# Shaping a nanobody against a LuxR-type protein

An isoleucine on an exposed loop, offering both a greasy side chain and a backbone open to hydrogen bonding, marks the site studied here. It belongs to an HTH luxR-type domain-containing protein from Desulfuromonadales, and the binder is a 119-residue nanobody. Every structure and outcome below is computed, and none is measured.

Target: MSVNLVIFGRTYLFAEGLARLLSDSVNYQIVGIACDDDDMKALLRKNNIDIVVTDHPECCSLLEAVLGTGHPKILLLSDNDKNPLLYDELKEMISKGLAGIMPKMGDSQLLKKAILKLQSGEFWIDHKTIGSILTNFNQEQKKISLTKKEKEILKYVCSGESNKSIAEKLFISEQTVKSHCNHLFKKFGVPNRMKLAIIAAKFTATSTHKSNLSTNGQLQ

Starting nanobody: QVKLQESGGGLVQPGESLTLSCAVSVRSFILLDFGWYRQAPGKQREMVASITLNGITNYLDSVKGRFTVSRDNTKNTVKLQMNSLKPEDTAIYYCNAESLIPRDGGDYWGQGTQVTVSS

Predicted structure:
């Protein structure tokens, strides 16, 4: 009957607040609290964990890296105004065990209900959060104009090349590659290289299908 | 730092009751799981009862039904109600706390309180 929870928070203040909020039920128990990867790894080794409640952005990737695909279900507490979640990121997170999303400071009764529903195998997402994700998805579909150099760099970013390798292949400085990457982050509205690669893989595939209109049947 | 102080021990007759109390000096009482342990002379320390943050309890089989552990988050205290005491329950009883945060370290222990049940 009891569900083993871990709280993986970005700060101990937030994690303690969650622990206090979730301590009044015997239907689940908090078996640990972590605010960094090392503490989270320690909890994973020591405990059978059913659900991780987290506002930590790397949780899905961390659990997959440590445990593979059989890891605990993940309930993400998200602040979409501050760190918007891309649709393709959501799909990837679900493939890595994301089982629910809620607003970070949402209704405490709904949080407790979500935990129990995740245990039963249900996916949880509230209407406000899905509305925000759909709005951000539409903004990600906006047309983006890339220079020829930016397209070349983006191709190598999608294939996982380092800035040093890209610089060698394009006969430019490593610093010039870094500058182009930062500009691409801004154009795509992404905070880091991993998110750029995800969006760029979709954009590159879309551009390949559409880019042939001017060259009449030639593929790029 | 977590500091634990037990009280409520003493000398009793078989069949009588005692309540042990553990005063907990800490900033985040709710982030701890608690246990009561006992050690009789010449024996290894053994867990008697435990209580988690969420109030889930476990008991040593020989005390189940006689002992009850509880926690009071407003008074920062942990209690062990011991009913139907037997001479075999004679021991030093220790309050124990374990942090839910791995980097806070291991166990915290009180100094113990003696419980003696006359034969």
């Amino acid at each position: 009957m009891s569900v083993n929870l871990v709280i993986f928070g970005r700060t101990y203040l937030f994690a303690e607040g969650l622990a206090r909020l979730l301590s009044d039920s015997v239907n689940y128990q908090i078996v640990g609290i972590a605010c960094d990867d090392d503490d989270m790894k320690a909890l994973l080794r020591k405990n059978n964990i059913d659900i991780v409640v987290t506002d930590h952005p790397e949780c899905c990737s961390l659990l997959e890296a440590v445990l593979g695909t059989g890891h605990p279900k993940i309930l993400l507490l998200s602040d979409n105004d501050k760190n918007p979640l891309l649709y393709d990121e959501l799909k990837e997170m679900i493939s890595k065990g994301l089982a629910g999303i809620m607003p970070k400071m949402g209704d405490s009764q709904l949080l407790k209900k979500a935990i129990l529903k995740l245990q039963s195998g249900e996916f949880w997402i509230d209407h406000k959060t899905i509305g925000s994700i759909l709005t951000n998805f539409n903004q990600e579909q906006k047309k983006i104009s890339l220079t020829k150099k930016e397209k070349e760099i983006l191709k190598y970013v999608c294939s996982g090349e380092s800035n040093k390798s890209i610089a060698e292949k394009l006969f430019i400085s490593e610093q010039t590659v870094k500058s182009h990457c930062n500009h691409l982050f801004k154009k795509f509205g992404v905070p880091n290289r991993m998110k750029l690669a995800i969006i760029a893989a979709k954009f590159t595939a879309t551009s390949t299908h559409k880019s042939n209109l001017s060259t009449n049947g030639q593929l790029q | 730092q977590v500091k634990l102080q037990e009280s409520g021990g003493g000398l009793v007759q078989p069949g009588e009751s005692l309540t042990l109390s553990c005063a907990v000096s800490v900033r985040s009482f709710i982030l701890l799981d608690f246990g009561w342990y006992r050690q009789a002379p010449g024996k290894q320390r053994e867990m008697v009862a435990s209580i988690t943050l969420n109030g889930i309890t476990n008991y040593l089989d020989s005390v189940k039904g006689r002992f009850t552990v509880s926690r009071d988050n407003t008074k920062n205290t942990v209690k062990l109600q011991m009913n139907s005491l037997k001479p075999e329950d004679t021991a030093i009883y220790y309050c124990n706390a374990e942090s839910l945060i791995p980097r806070d370290g291991g166990d915290y222990w009180g100094q113990g309180t003696q419980v003696t049940v006359s034969s």

Numbering runs sequentially along each chain and follows no antibody scheme. At the start, the nanobody's CDR1 lies against target E16, R20 and I33, and CDR2 meets the stretch from target L22 to I30. CDR3 pairs with the backbone of target I33 and extends toward Y12, D36, D39 and L43. All swaps are in the nanobody, and each design is compared with the baseline, the best design so far.

## 1. P102V

P102V, in CDR3, outperforms the starting nanobody in silico. The proline rests against target D39, A42 and L43. Valine keeps D39 and L43 and adds a backbone hydrogen bond with target I33. Proline has no amide hydrogen to donate, so supplying one probably helps, although neighbouring contacts also shift. This design becomes the baseline.

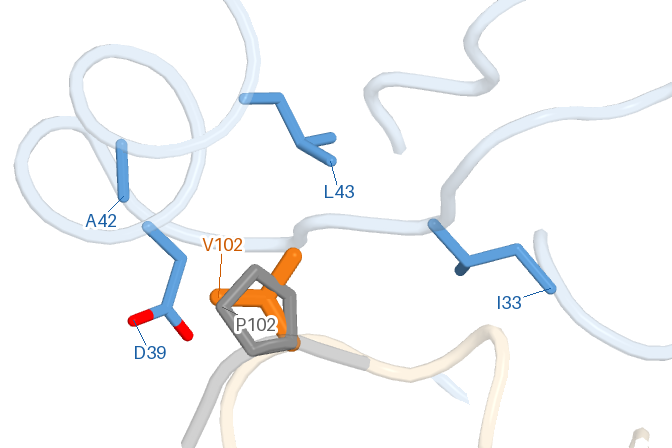
P102V beside target I33, D39, A42 and L43, with the old side chain in gray, the new one in orange and target residues in blue. The close-ups each come from a single predicted structure, whose polar contacts are dashed; the text follows the consensus of the predictions, so the two can differ.

## 2. L31Y and R103A

Combining L31Y in CDR1 with R103A in CDR3 scores far below the baseline. In the baseline, L31 touches target E16, R20 and I33, while R103 leans on target Y12. The variant cannot be placed reliably. Tyrosine may be too bulky, or alanine may remove useful reach and charge, but the pair leaves the cause open.

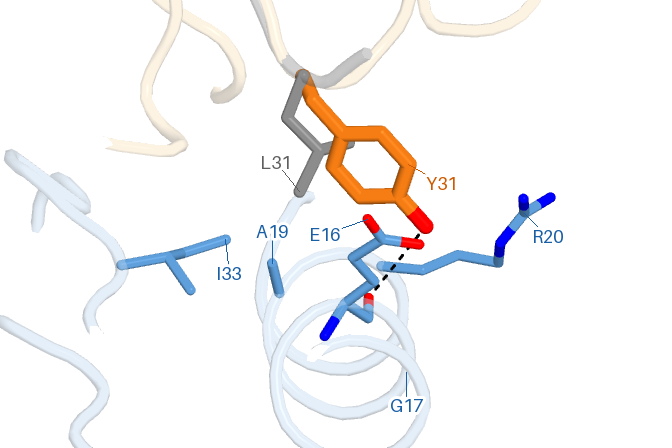
L31Y with target E16, G17, A19, R20 and I33.

## 3. R103K

R103K ranks about level with the baseline. Lysine keeps arginine's contact with target Y12 and forms salt bridges with D36 and D39, as arginine does in the starting complex. Either long, positive side chain appears to suit this acidic patch. Arginine stays.

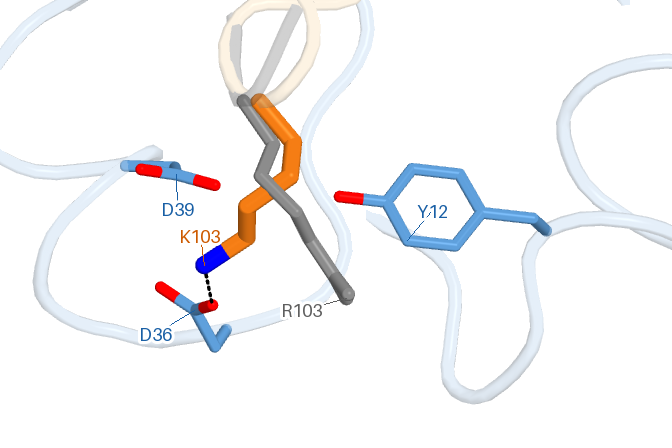
R103K with target Y12, D36 and D39.

## 4. T52I

With T52I in CDR2, the nanobody is far less likely to bind, by the model. Threonine only grazes target Q29, yet the isoleucine variant has no dependable pose. So small a contact does not explain the loss; threonine may instead support the shape of CDR2.

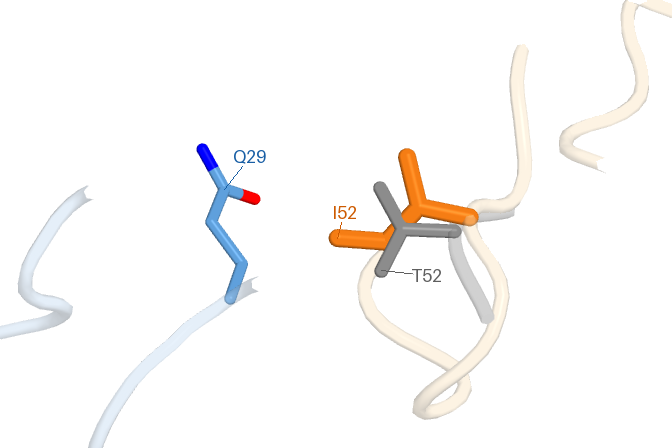
T52I with target Q29.

## 5. N54L and V102N

N54L in CDR2, together with V102N in CDR3, ranks far worse, and the model finds no convincing complex. N54 normally hydrogen-bonds to the backbone of target L22, S25, Y28 and I30, which leucine's side chain cannot do. V102N meanwhile puts a polar group where valine meets target L43. Either change could be responsible.

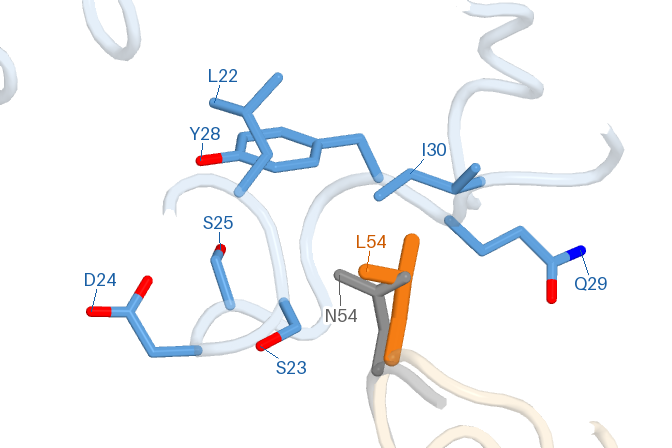
N54L, laid onto the earlier design's pose, with target L22, S23, D24, S25, Y28, Q29 and I30.

## 6. L31P

L31P scores above the baseline. Leucine touches target E16, R20 and I33, whereas the more compact proline sits against A19 and I33. Its ring preserves a nonpolar contact and restricts the backbone, which may hold CDR1 in a suitable shape. The baseline now carries P31 and V102.

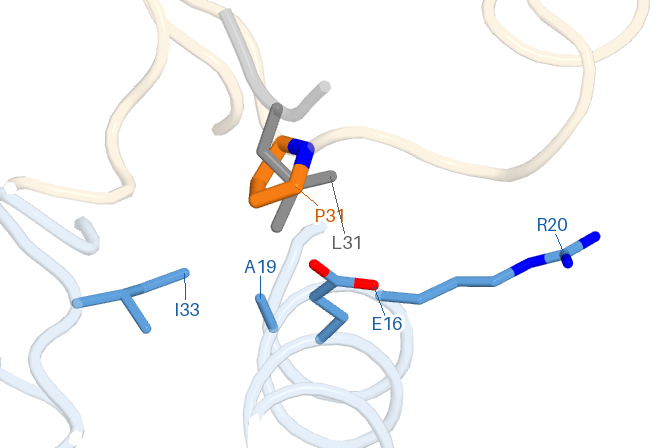
L31P with target E16, A19, R20 and I33.

## 7. V102D

V102D underperforms by a wide margin in silico. Valine pairs with the backbone of target I33 and nestles against D39 and L43; with aspartate, the binding pose becomes uncertain. A negative charge beside another aspartate and a greasy leucine plausibly brings both repulsion and a cost for shedding water.

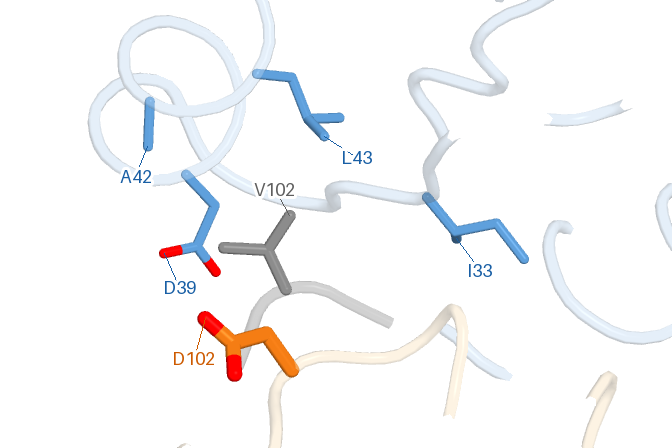
V102D, laid onto the earlier design's pose, with target I33, D39, A42 and L43.

## 8. I101W and R103K

The CDR3 pair I101W and R103K ranks far worse than the baseline. Beforehand, I101 touches target Y12, E16 and I33, and R103 also meets Y12. Afterward, no trustworthy arrangement emerges. R103K alone is neutral on an earlier baseline, so the bulky tryptophan or the combination may be the cause.

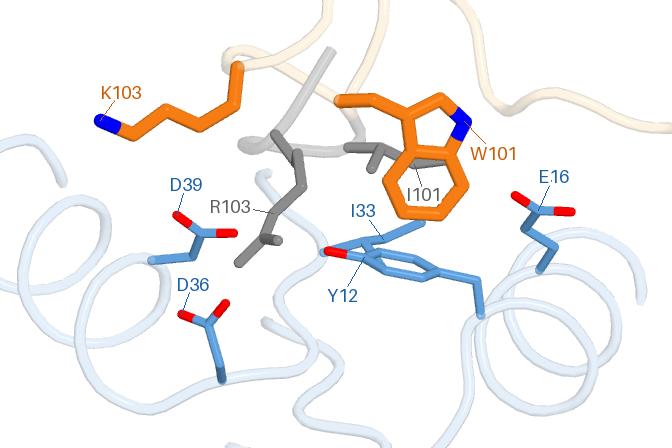
I101W and R103K, laid onto the earlier design's pose, with target Y12, E16, I33, D36 and D39.

## 9. I101W

On its own, I101W scores about the same as the baseline. Tryptophan retains target Y12, E16 and I33 and also reaches A15 and C35, so there is room for it, but the wider contact brings no gain. Design 8 therefore cannot be explained by tryptophan alone: swaps tolerated separately need not be tolerated together. Isoleucine is retained.

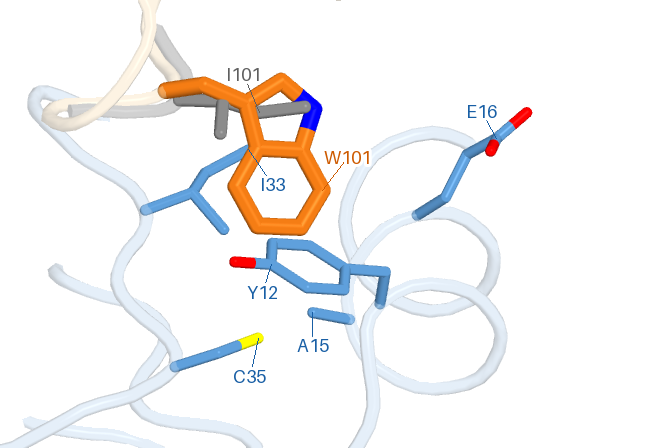
I101W with target Y12, A15, E16, I33 and C35.

## 10. L100K

L100K, in CDR3, leaves the ranking essentially unchanged. Leucine lies along target I30, V31 and I33. Lysine still touches V31 and I33, preserves the backbone pairing with I33, and adds hydrogen bonds to the backbone of target I30 and V31. Its hydrocarbon stem seems to stand in for leucine, while the new bonds may only repay the cost of taking its charged tip from water. L100 remains.

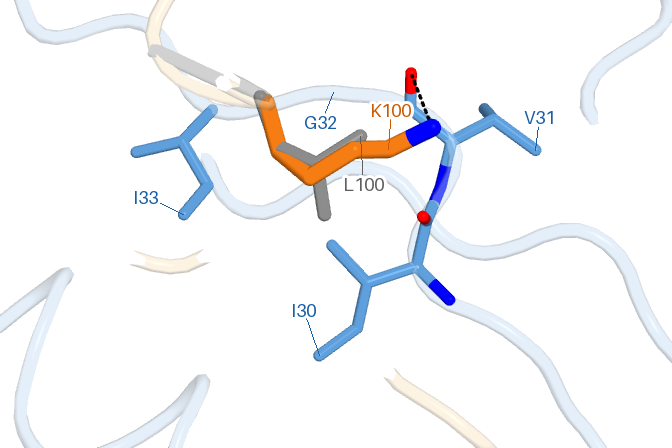
L100K with target I30, V31, G32 and I33.

## 11. F29W and D33N

With F29W and D33N, both in CDR1, the design is more likely to bind, by the model. Phenylalanine touches only target R20, whereas tryptophan's larger ring spreads across E16, A19 and R20 on the helix. Nanobody residue 33 has no lasting target contact in either form, though the swap removes a negative charge. The broader ring is an appealing explanation, but neither swap is tested alone. Both enter the baseline.

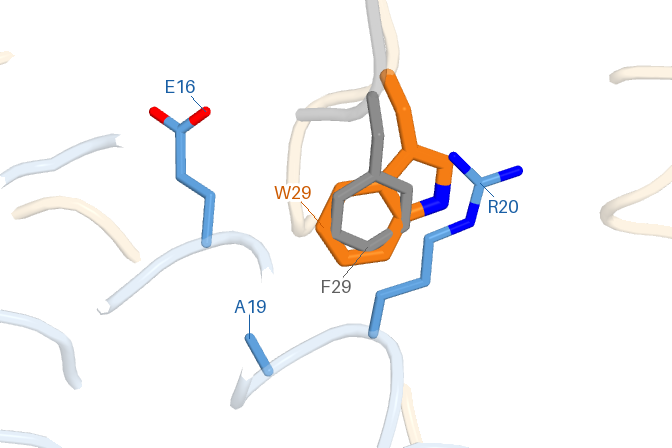
F29W with target E16, A19 and R20.

## 12. I101W and V102A

I101W paired with V102A scores far below the baseline. Tryptophan keeps target Y12 and I33 but loses E16. Alanine keeps valine's backbone bond to target I33 and its contacts with D39 and L43. CDR1 also rearranges: W29 leaves target A19 and R20, P31 leaves target I33, and nanobody I30 moves onto E16 and R20. The pair appears to disturb how the loops sit together, with neither swap clearly responsible.

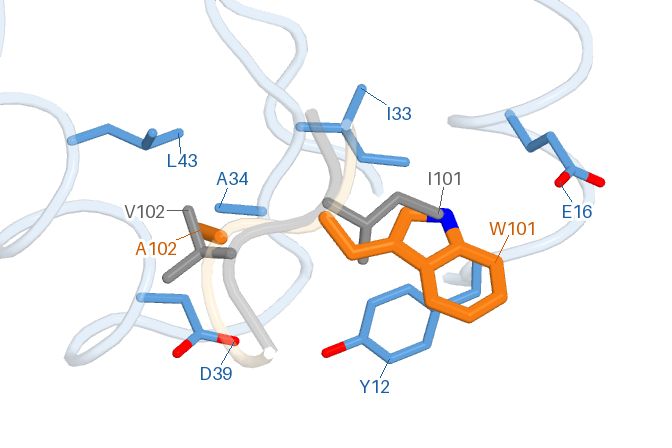
V102A and I101W with target Y12, E16, I33, A34, D39 and L43.

## 13. N54G

N54G makes the nanobody much less likely to bind, by the model, and leaves it without a credible pose. Glycine removes the amide that bonds to the backbone of target L22, S25, Y28 and I30, along with contacts to S23 and Q29. It also loosens the loop. This single swap supports reading N54 as a polar anchor, consistent with design 5.

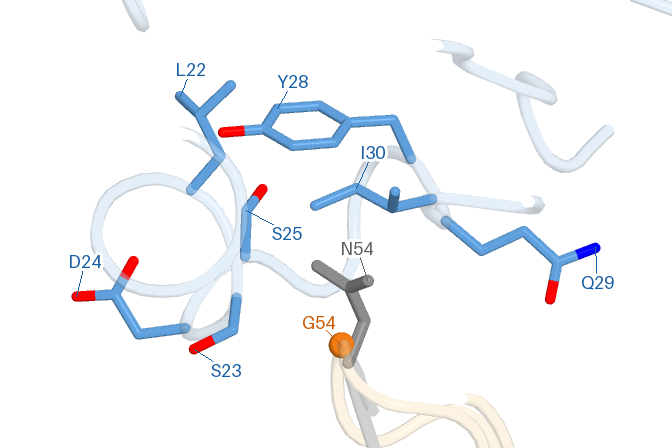
N54G with target L22, S23, D24, S25, Y28, Q29 and I30.

## 14. I101V

I101V underperforms the baseline in silico. Valine, shorter by one carbon, still touches target Y12 and I33 but no longer reaches E16. That reach may matter, since tryptophan keeps it in the neutral design 9 and lacks it in design 12.

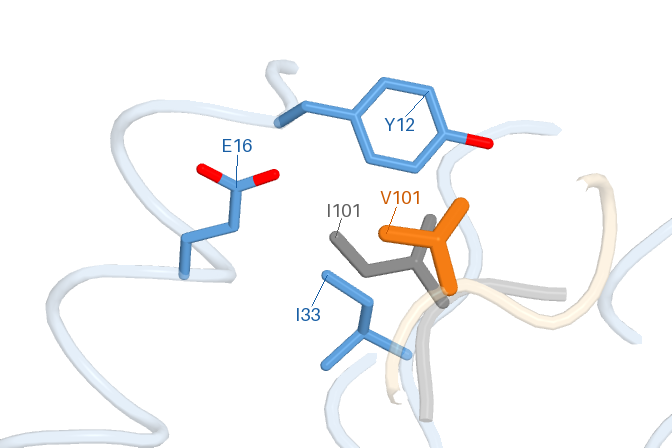
I101V with target Y12, E16 and I33.

## 15. P31R

P31R ranks far worse. Arginine gains a salt bridge with target E16 but gives up proline's contact with target I33, and nanobody W29 loses A19 and R20. The new charge pair apparently cannot make up for disrupted CDR1 packing.

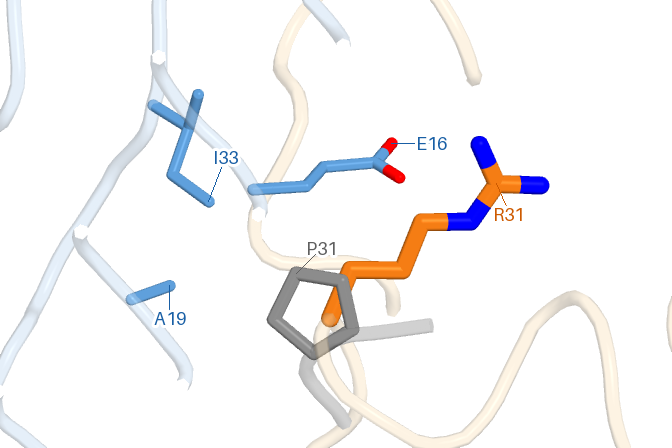
P31R with target E16, A19 and I33.

## 16. V102P

Restoring proline with V102P scores below the baseline. Contacts with target D39 and L43 survive, but the backbone bond from this position to target I33 disappears, and nanobody L100 and I101 each lose some packing. A new salt bridge from nanobody E98 to target K46 and a hydrogen bond from R103 to target Y12 do not compensate. The result mirrors design 1 and again points to backbone pairing.

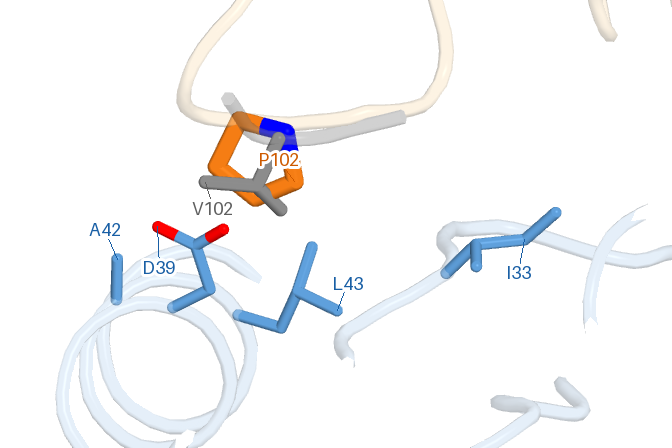
V102P with target I33, D39, A42 and L43.

## What this target wants

The best nanobody is design 11, which carries F29W, L31P, D33N and P102V. It ranks far better than the start, and its interface is predicted with confidence.

Final nanobody: QVKLQESGGGLVQPGESLTLSCAVSVRSWIPLNFGWYRQAPGKQREMVASITLNGITNYLDSVKGRFTVSRDNTKNTVKLQMNSLKPEDTAIYYCNAESLIVRDGGDYWGQGTQVTVSS

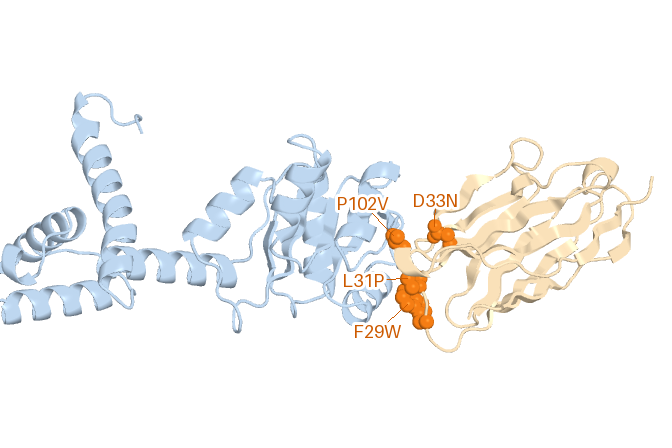
The whole final complex, with the target in pale blue, the nanobody in pale orange and side chains that differ from the start as orange spheres.

In CDR3, the predictions favor backbone pairing with target I33 through positions 100 and 102. Valine suits 102, beside target D39 and L43, while proline and especially aspartate are disfavored. Position 101 prefers a hydrophobic side chain long enough to span target Y12, E16 and I33, with isoleucine sufficient. Position 100 accepts leucine or lysine, and 103 accepts arginine or lysine near target D36 and D39.

In CDR2, the predictions favor keeping the N54 amide against the target backbone and leaving T52 in place. In CDR1, they favor compact proline at 31 and a broad tryptophan at 29 over the target helix, the latter tested only alongside N33.

The changes to avoid are arginine at 31, isoleucine at 52, glycine at 54, valine at 101, and tryptophan at 101 combined with A102 or K103. An added contact or salt bridge is no reason by itself to expect tighter binding, especially when existing packing or backbone bonds are lost.